# Nanobody swaps against a peptidase C-terminal domain protein

The target is a peptidase C-terminal archaeal/bacterial domain-containing protein from Acidobacteriota.

Target sequence, possibly one domain of the protein: MRVRFLLSVLVSALAIGCSQSSTDTSSTTTSTTAPTGNPTTENFTGTVAVGGSDVHSFTVVLSGGQLNVILTAAGPPPTIQMGLGIGSYSGTTCTLFSNGSLTTPAGSIAQLTGTANAGTYCVQVSDVGNQTAPVNYAVTVTHF

Starting nanobody, numbered sequentially along the chain: EVQLVESGGGLVQAGGSLRLSCVASGINISNRFLAWYRQPPGNERDWVATIIDDLTSYADSVKGRFTVSRDNAKNTLYLQMNSLEPEDTATYYCWDYDYDIWGQGTLVTVSS

Computed backbone of the complex, before any changes:
Amino acid sequence: MRVRFLLSVLVSALAIGCSQSSTDTSSTTTSTTAPTGNPTTENFTGTVAVGGSDVHSFTVVLSGGQLNVILTAAGPPPTIQMGLGIGSYSGTTCTLFSNGSLTTPAGSIAQLTGTANAGTYCVQVSDVGNQTAPVNYAVTVTHF
Amino acid sequence: EVQLVESGGGLVQAGGSLRLSCVASGINISNRFLAWYRQPPGNERDWVATIIDDLTSYADSVKGRFTVSRDNAKNTLYLQMNSLEPEDTATYYCWDYDYDIWGQGTLVTVSS
């Protein structure tokens, strides 16, 4: 189960009607420089109280690179499904992106992926009504 | 081969203390997601305590009495059990999250 989100920005509100079909050869792409080198990997651990959530912030320094969020461990039980979200972090507030959250068990493949501009972000892990005890978790975030 | 071997169980009177050990082989326990579970006689296996990195969590029934810790040099997970009660009688298991493996268990009997 994967959710992709696009962090770059509000598409300008102009939805223009498309023509029926076209094999298009227009080279509209500018020379966009994706970040080079190895991404930064950050590992977060924490505990979610019954009915609660937990948040970590991180900073993306280079725009246009891939952002991966991986809930790698959660339990008890080890099969528990958790709320996993990504959002913008400002002041002390984590504001989840509208398409940047899902309910998921832990896994080895990123459950949230997208591209990110430079800025400060948060990852949130939350109880979705499943917990009967505190849950320990681990999250890995890769970014530029 | 990855293995977990528990030891340190035995008979103890209520109010007493016991320390369980879980020696790991085939993996390095540093920073790993490890847990203690217990199975009381005739009952299902219940969660007791979890450690990941330096972060610990405990079931309400043992909070304040039990402490989970690890010794990286000895590749060993510990469960220190204080103020034992007859309800703590169970076979205790250590468990590794990533490999989903269990030890064979060690029996703790708390007499009143």

All structures here are modeled, so every effect on binding is a prediction rather than a measurement.

## F33W/I52Q

The binder's F33, in CDR1, lies against target A73, A74, G75 and N136, while its I52, in CDR2, touches target T45. Swapping them for tryptophan and glutamine gives a large predicted loss, and the starting design remains the incumbent.

The mutant has no reliable placement on the target. Extra bulk at 33 or a polar group at 52 could be responsible.

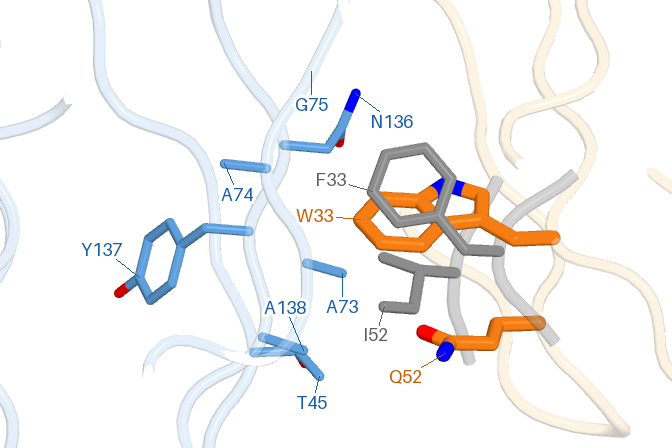
F33W/I52Q, with old side chains in gray, new ones in orange and target residues, including T45, A73 and N136, in blue. Dashes in these pictures mark polar contacts in a single prediction; the text follows the consensus of the predictions, so the two can differ.

## F33S/T50L

This mutant replaces the same phenylalanine with a small serine, and swaps CDR2's T50, which rests on target N136, for leucine. Predicted binding is improved, and the mutant becomes the incumbent.

The binder shifts. S33 only grazes target A73 and A138, and L50 settles on target G75. The binder's I52 leaves target T45 for A73 and A74, framework W47 gains target P78, and CDR3's Y97 stops packing against target A74. Removing the ring may let aliphatic side chains cover this alanine- and glycine-rich stretch, though neither swap can be credited alone.

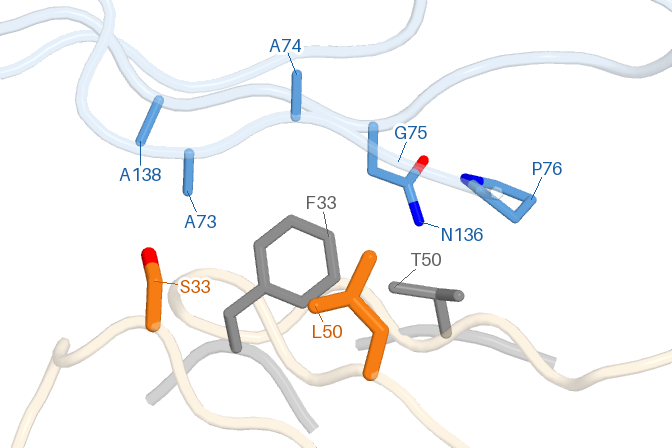
F33S/T50L beside target A73, G75, N136 and A138.

## N31G/D53G/L55T

Three binder side chains shrink. N31 in CDR1 has no lasting target contact, while in CDR2, D53 touches target T45 and L55 covers target G46 and N136. Predicted affinity rises sharply, and all three swaps are carried forward.

G31 still has no steady partner, G53 just brushes target T45, and T55 keeps target N136. The binder's L50 now also reaches target P76 and P78. Glycine's flexibility, or the removal of a charge, may let the loops seat better against the target.

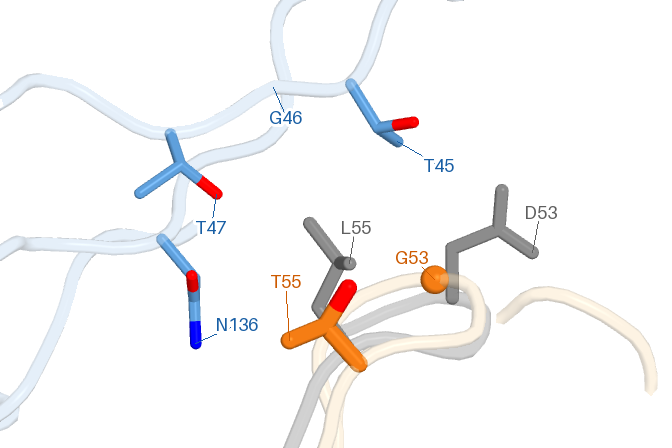
D53G and L55T near target T45, G46, T47 and N136.

## S57I/Y97I

Isoleucine replaces two hydrogen-bonding residues of the binder. S57 in CDR2 touches target P76 and bonds to target N136, and Y97 lies against target A73 and P78 while bonding to the backbone of A74. The pair is strongly disfavored by the calculation, so the incumbent stays.

No dependable complex emerges. An isoleucine side chain can make neither hydrogen bond, which plausibly contributes.

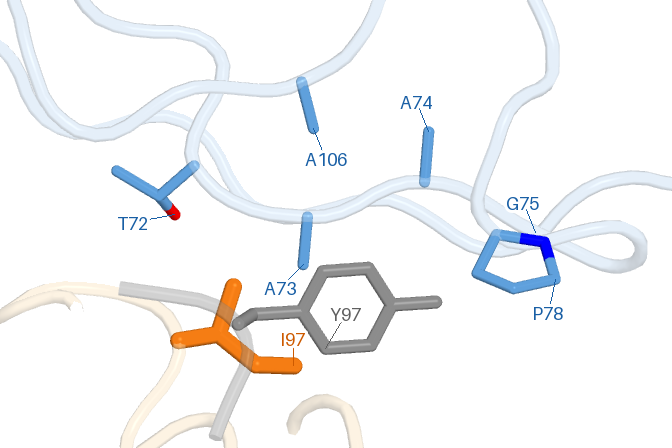
Y97I with target A73, A74 and P78.

## I52E/Y97L

By now the binder's I52 spans target A73 to G75 and N136 to A138. It becomes glutamate, while Y97, the partner of the target's A74 backbone, becomes leucine. Predicted binding is greatly reduced, and neither swap is kept.

The model cannot place this mutant with confidence. Burying a carboxylate against a largely nonpolar patch is probably costly, and leucine lacks tyrosine's ring and hydroxyl.

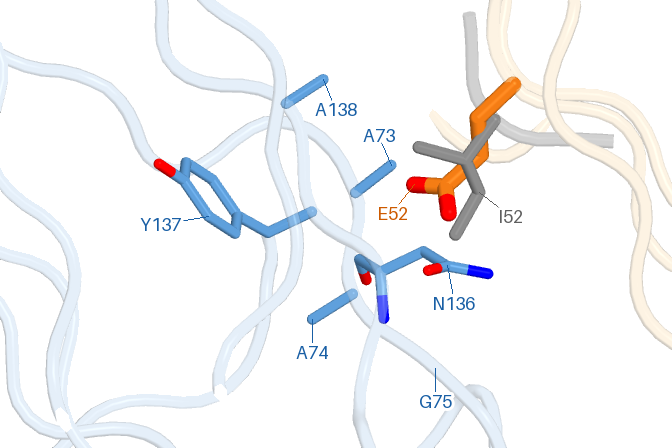
I52E overlaid on the incumbent's pose, among target A73 to G75 and N136 to A138.

## S33F/L50T/D98E

Binder positions 33 and 50 return to their starting residues, and D98 in CDR3 lengthens to glutamate. Beforehand, S33 skims target A73 and A138, L50 covers target G75, P76 and P78, and D98 hardly reaches target S108. The result is a large predicted loss, leaving the incumbent in place.

The binder adopts a different pose, with F33 on target A73 and N136, T50 hydrogen-bonded to N136, and E98 without a steady partner. The new bond apparently cannot make up for the leucine's fit against the proline loop.

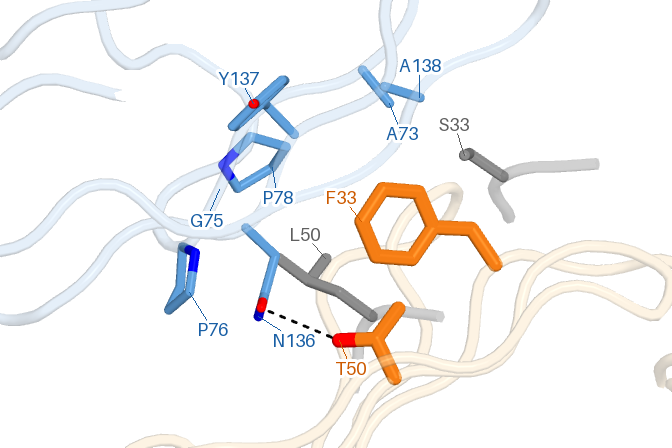
S33F and L50T near target A73, G75, P76, P78 and N136.

## T55L/D98L

Leucine replaces both the binder's T55, which touches target N136, and its D98, at the fringe of target S108. This mutant is favored by the calculation and takes over as the incumbent.

L55 regains target G46 while keeping N136, and L98 makes fuller contact with target S108. Added nonpolar contact at either edge of the site could explain the gain. Because position 55 is back to its starting residue, the earlier threonine was probably not essential.

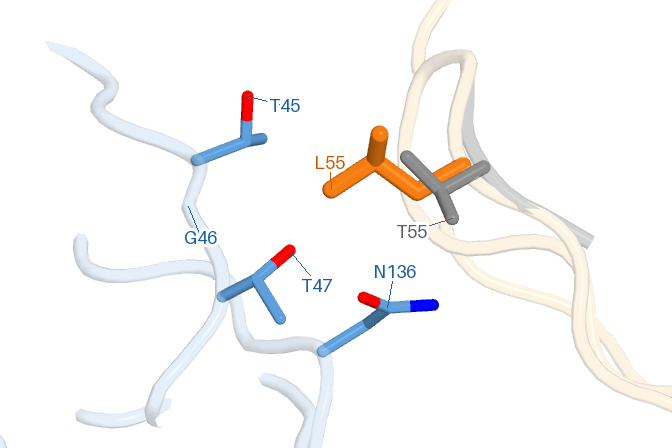
T55L beside target T45, G46, T47 and N136.

## I52N/T56R

In CDR2, I52 sits on target A73, A74 and N136 to A138, whereas T56 makes only glancing contact with N136. Swapping them for asparagine and arginine is predicted to weaken binding severely, and the incumbent stands.

The bound arrangement is uncertain. Asparagine is close to isoleucine in size, so polarity at 52 is a reasonable suspect, although the long, charged arginine may also interfere.

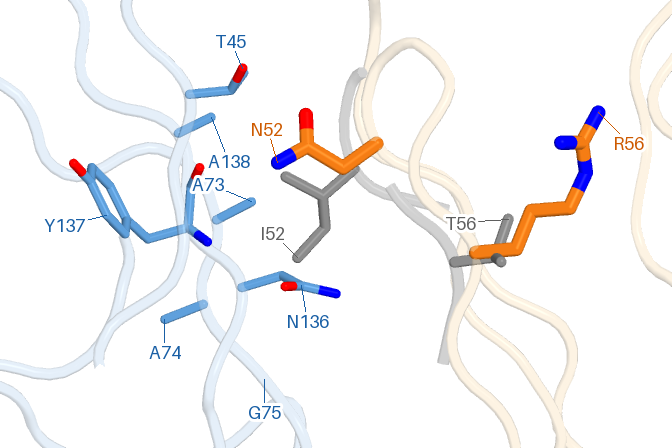
I52N/T56R laid onto the incumbent's pose, with target A73, A74 and N136 to A138.

## L55H/Y97I

Histidine replaces the binder's L55, which covers target G46 and N136, and isoleucine replaces Y97, which engages target A73, A74 and P78. Predicted affinity falls steeply, and the mutant is dropped.

H55 keeps only target N136. I97 merely brushes target T72 and A73, without the backbone bond or the P78 contact. Elsewhere, the binder's L50 loses target P76 and its S57 loses the bond to target N136, suggesting that the whole interface loosens.

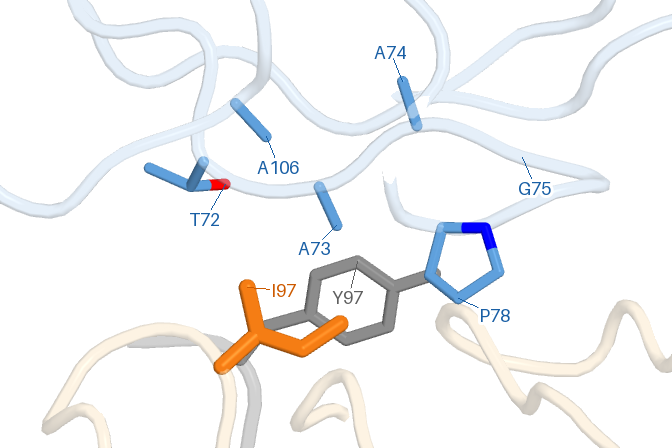
Y97I near target T72, A73, A74 and P78.

## L55F/Y97L

The same binder positions now take other residues: phenylalanine for the leucine on target G46 and N136, and leucine for the tyrosine on target A73 and P78. The calculation strongly disfavors the pair, and the incumbent is retained.

F55 keeps both partners and adds target T45, but L97 holds only target A73, and the bond from binder S57 to target N136 disappears. Wider coverage at 55 seems unable to offset the missing hydrogen bonds and proline contact.

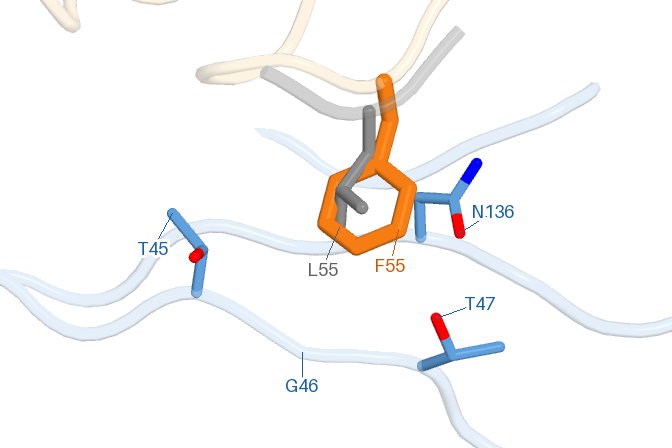
L55F with target T45, G46, T47 and N136.

## S57L/L98F

The binder's S57, which touches target P76 and bonds to N136, becomes leucine, and L98, resting on target S108, becomes phenylalanine. A large predicted loss follows, so both swaps are set aside.

Modeling yields no trustworthy pose. Leucine removes the hydroxyl at 57 and may crowd the space between target P76 and N136. The effect of the ring at 98 cannot be separated out.

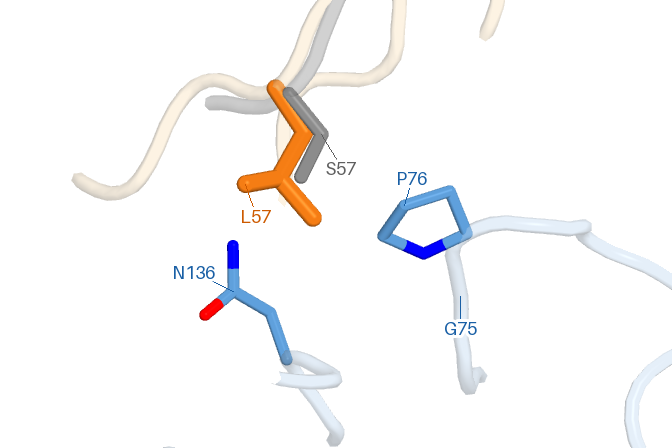
S57L superimposed on the incumbent's pose, beside target G75, P76 and N136.

## S33Y/Y97P

Tyrosine replaces the binder's S33, which lightly touches target A73 and A138, and proline replaces Y97, with its bond to the target's A74 backbone. Predicted binding is much reduced, and the incumbent carries on.

The mutant's position on the target is unresolved. A ring at 33 may compete for the surface that binder I52 now occupies, while proline cannot supply the tyrosine's bond and may distort CDR3.

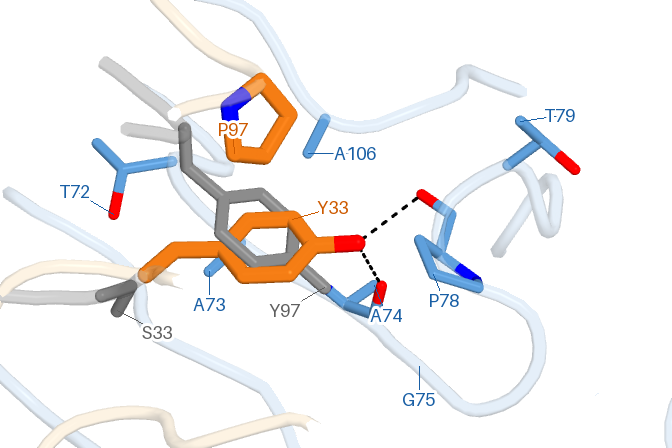
S33Y/Y97P near target A73, A74, G75 and P78.

## L50Y/L98S

The binder's L50, lying along target G75, P76 and P78, grows to tyrosine, while L98, on target S108, shrinks to serine. Together they are predicted to weaken binding greatly and are not adopted.

No convincing complex is found. Tyrosine may be too large to fit against the rigid proline loop, and serine offers little nonpolar surface at 98.

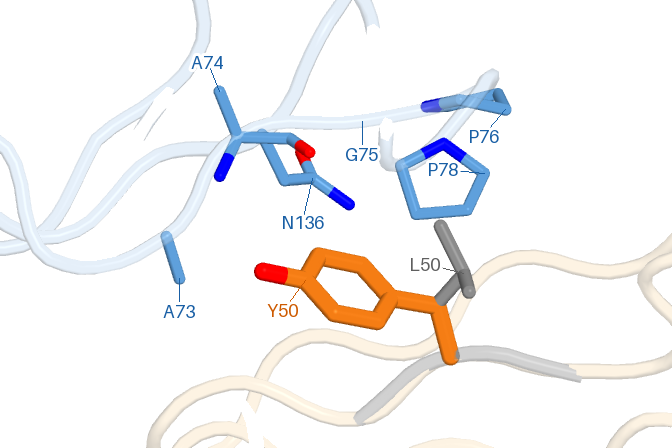
L50Y placed on the incumbent's pose, with target G75, P76 and P78.

## I52D/L55R

Two aliphatic CDR2 residues become charged: I52, over target A73, A74 and N136 to A138, and L55, over target G46 and N136. Predicted affinity falls far below that of the incumbent, which stays.

There is no reliable pose to inspect. These target residues offer no countercharge, so the cost of stripping water from either new side chain probably goes unrepaid.

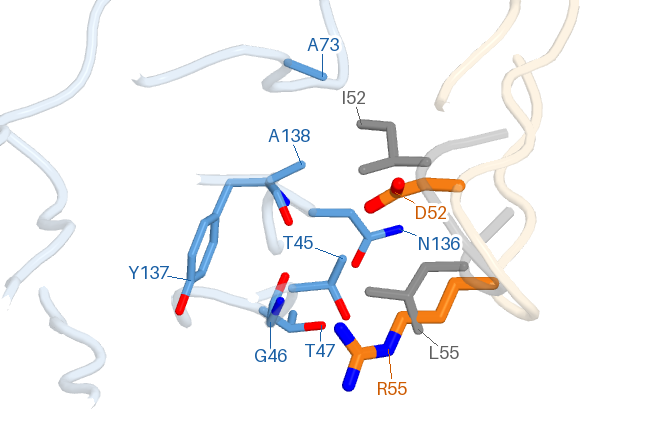
I52D/L55R overlaid on the incumbent's pose, near target G46, A73 and N136 to A138.

## L50T/L55R/S57Y

This mutant changes three CDR2 residues: L50 on the target's proline loop, L55 on target G46 and N136, and S57, which bonds to N136. It is heavily disfavored by the calculation and is discarded.

Its binding geometry remains unclear. Reduced nonpolar contact at 50, a charge at 55 and a bulky ring at 57 could each contribute.

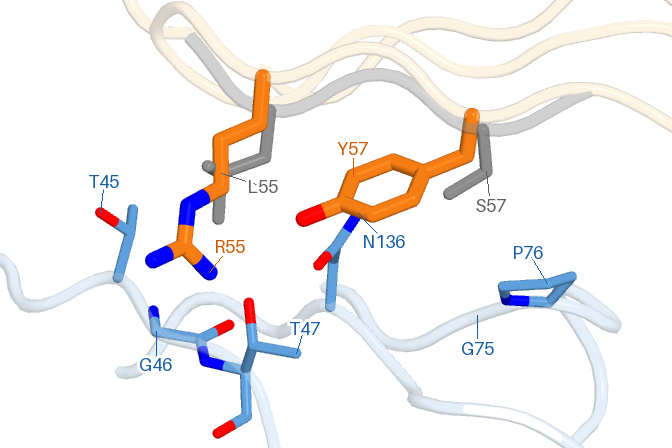
L55R and S57Y laid onto the incumbent's pose, with target G46, P76 and N136.

## S33L/Y97E/L98E

Leucine replaces the binder's S33, at the margin of target A73 and A138. Glutamates replace Y97, on target A73, A74 and P78, and L98, on target S108. The predicted loss is large, and the incumbent is unchanged.

The model does not settle on a credible placement. Adjacent negative charges probably suit this uncharged surface poorly, and leucine may bring unwelcome bulk back to 33.

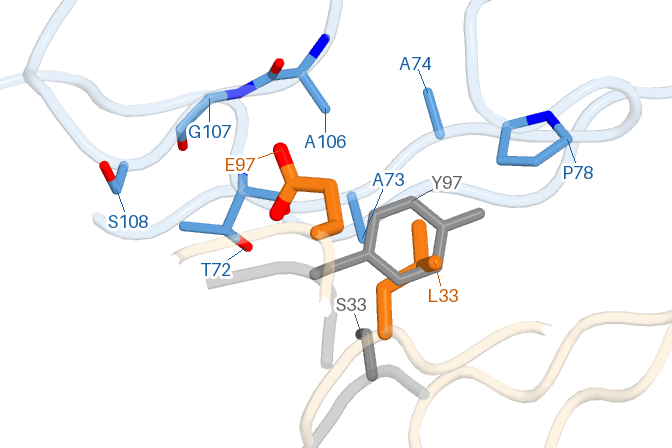
S33L and Y97E near target A73, A74, P78 and S108.

## The final design and what the target wants

The best design overall is the incumbent left by T55L/D98L: EVQLVESGGGLVQAGGSLRLSCVASGINISGRSLAWYRQPPGNERDWVALIIGDLTSYADSVKGRFTVSRDNAKNTLYLQMNSLEPEDTATYYCWDYLYDIWGQGTLVTVSS

It differs from the start by N31G/F33S/T50L/D53G/D98L. Its predicted binding is greatly improved, and its interface is modeled with confidence.

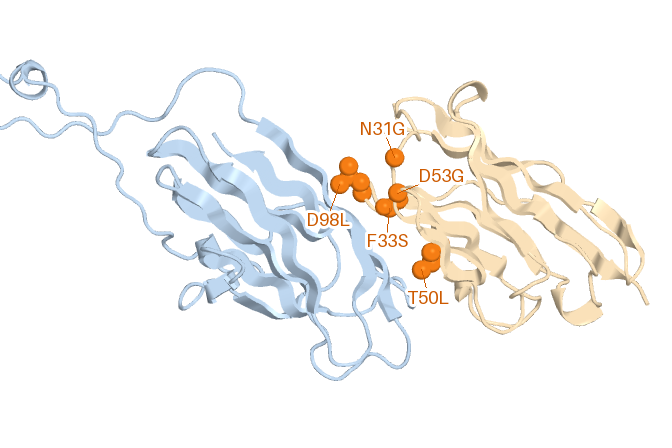
The whole final complex, with the target in pale blue, the binder in pale orange and side chains that differ from the start as orange spheres.

The predictions favor a mostly nonpolar binding face over the target's A73 to P78 and N136 to A138 stretches. On the binder, W47 and L50 cover the prolines, I52 bridges the two stretches, and L55 and L98 reach out to target G46 and S108. Hydrogen bonds come from a small serine at 57, to target N136, and a tyrosine at 97, to the target's A74 backbone. Small residues at binder positions 31, 33 and 53 accompany the gains, perhaps by making room for their neighbors.

Because the swaps come in groups, rules for single positions are inferences. With that limit, the predictions favor keeping the binder's Y97 and S57, an aliphatic side chain at 52 and leucine at 50. They argue against polar residues at 52, bulk at 33 or 57, a ring at 50, and charges at 52, 55, 97 or 98.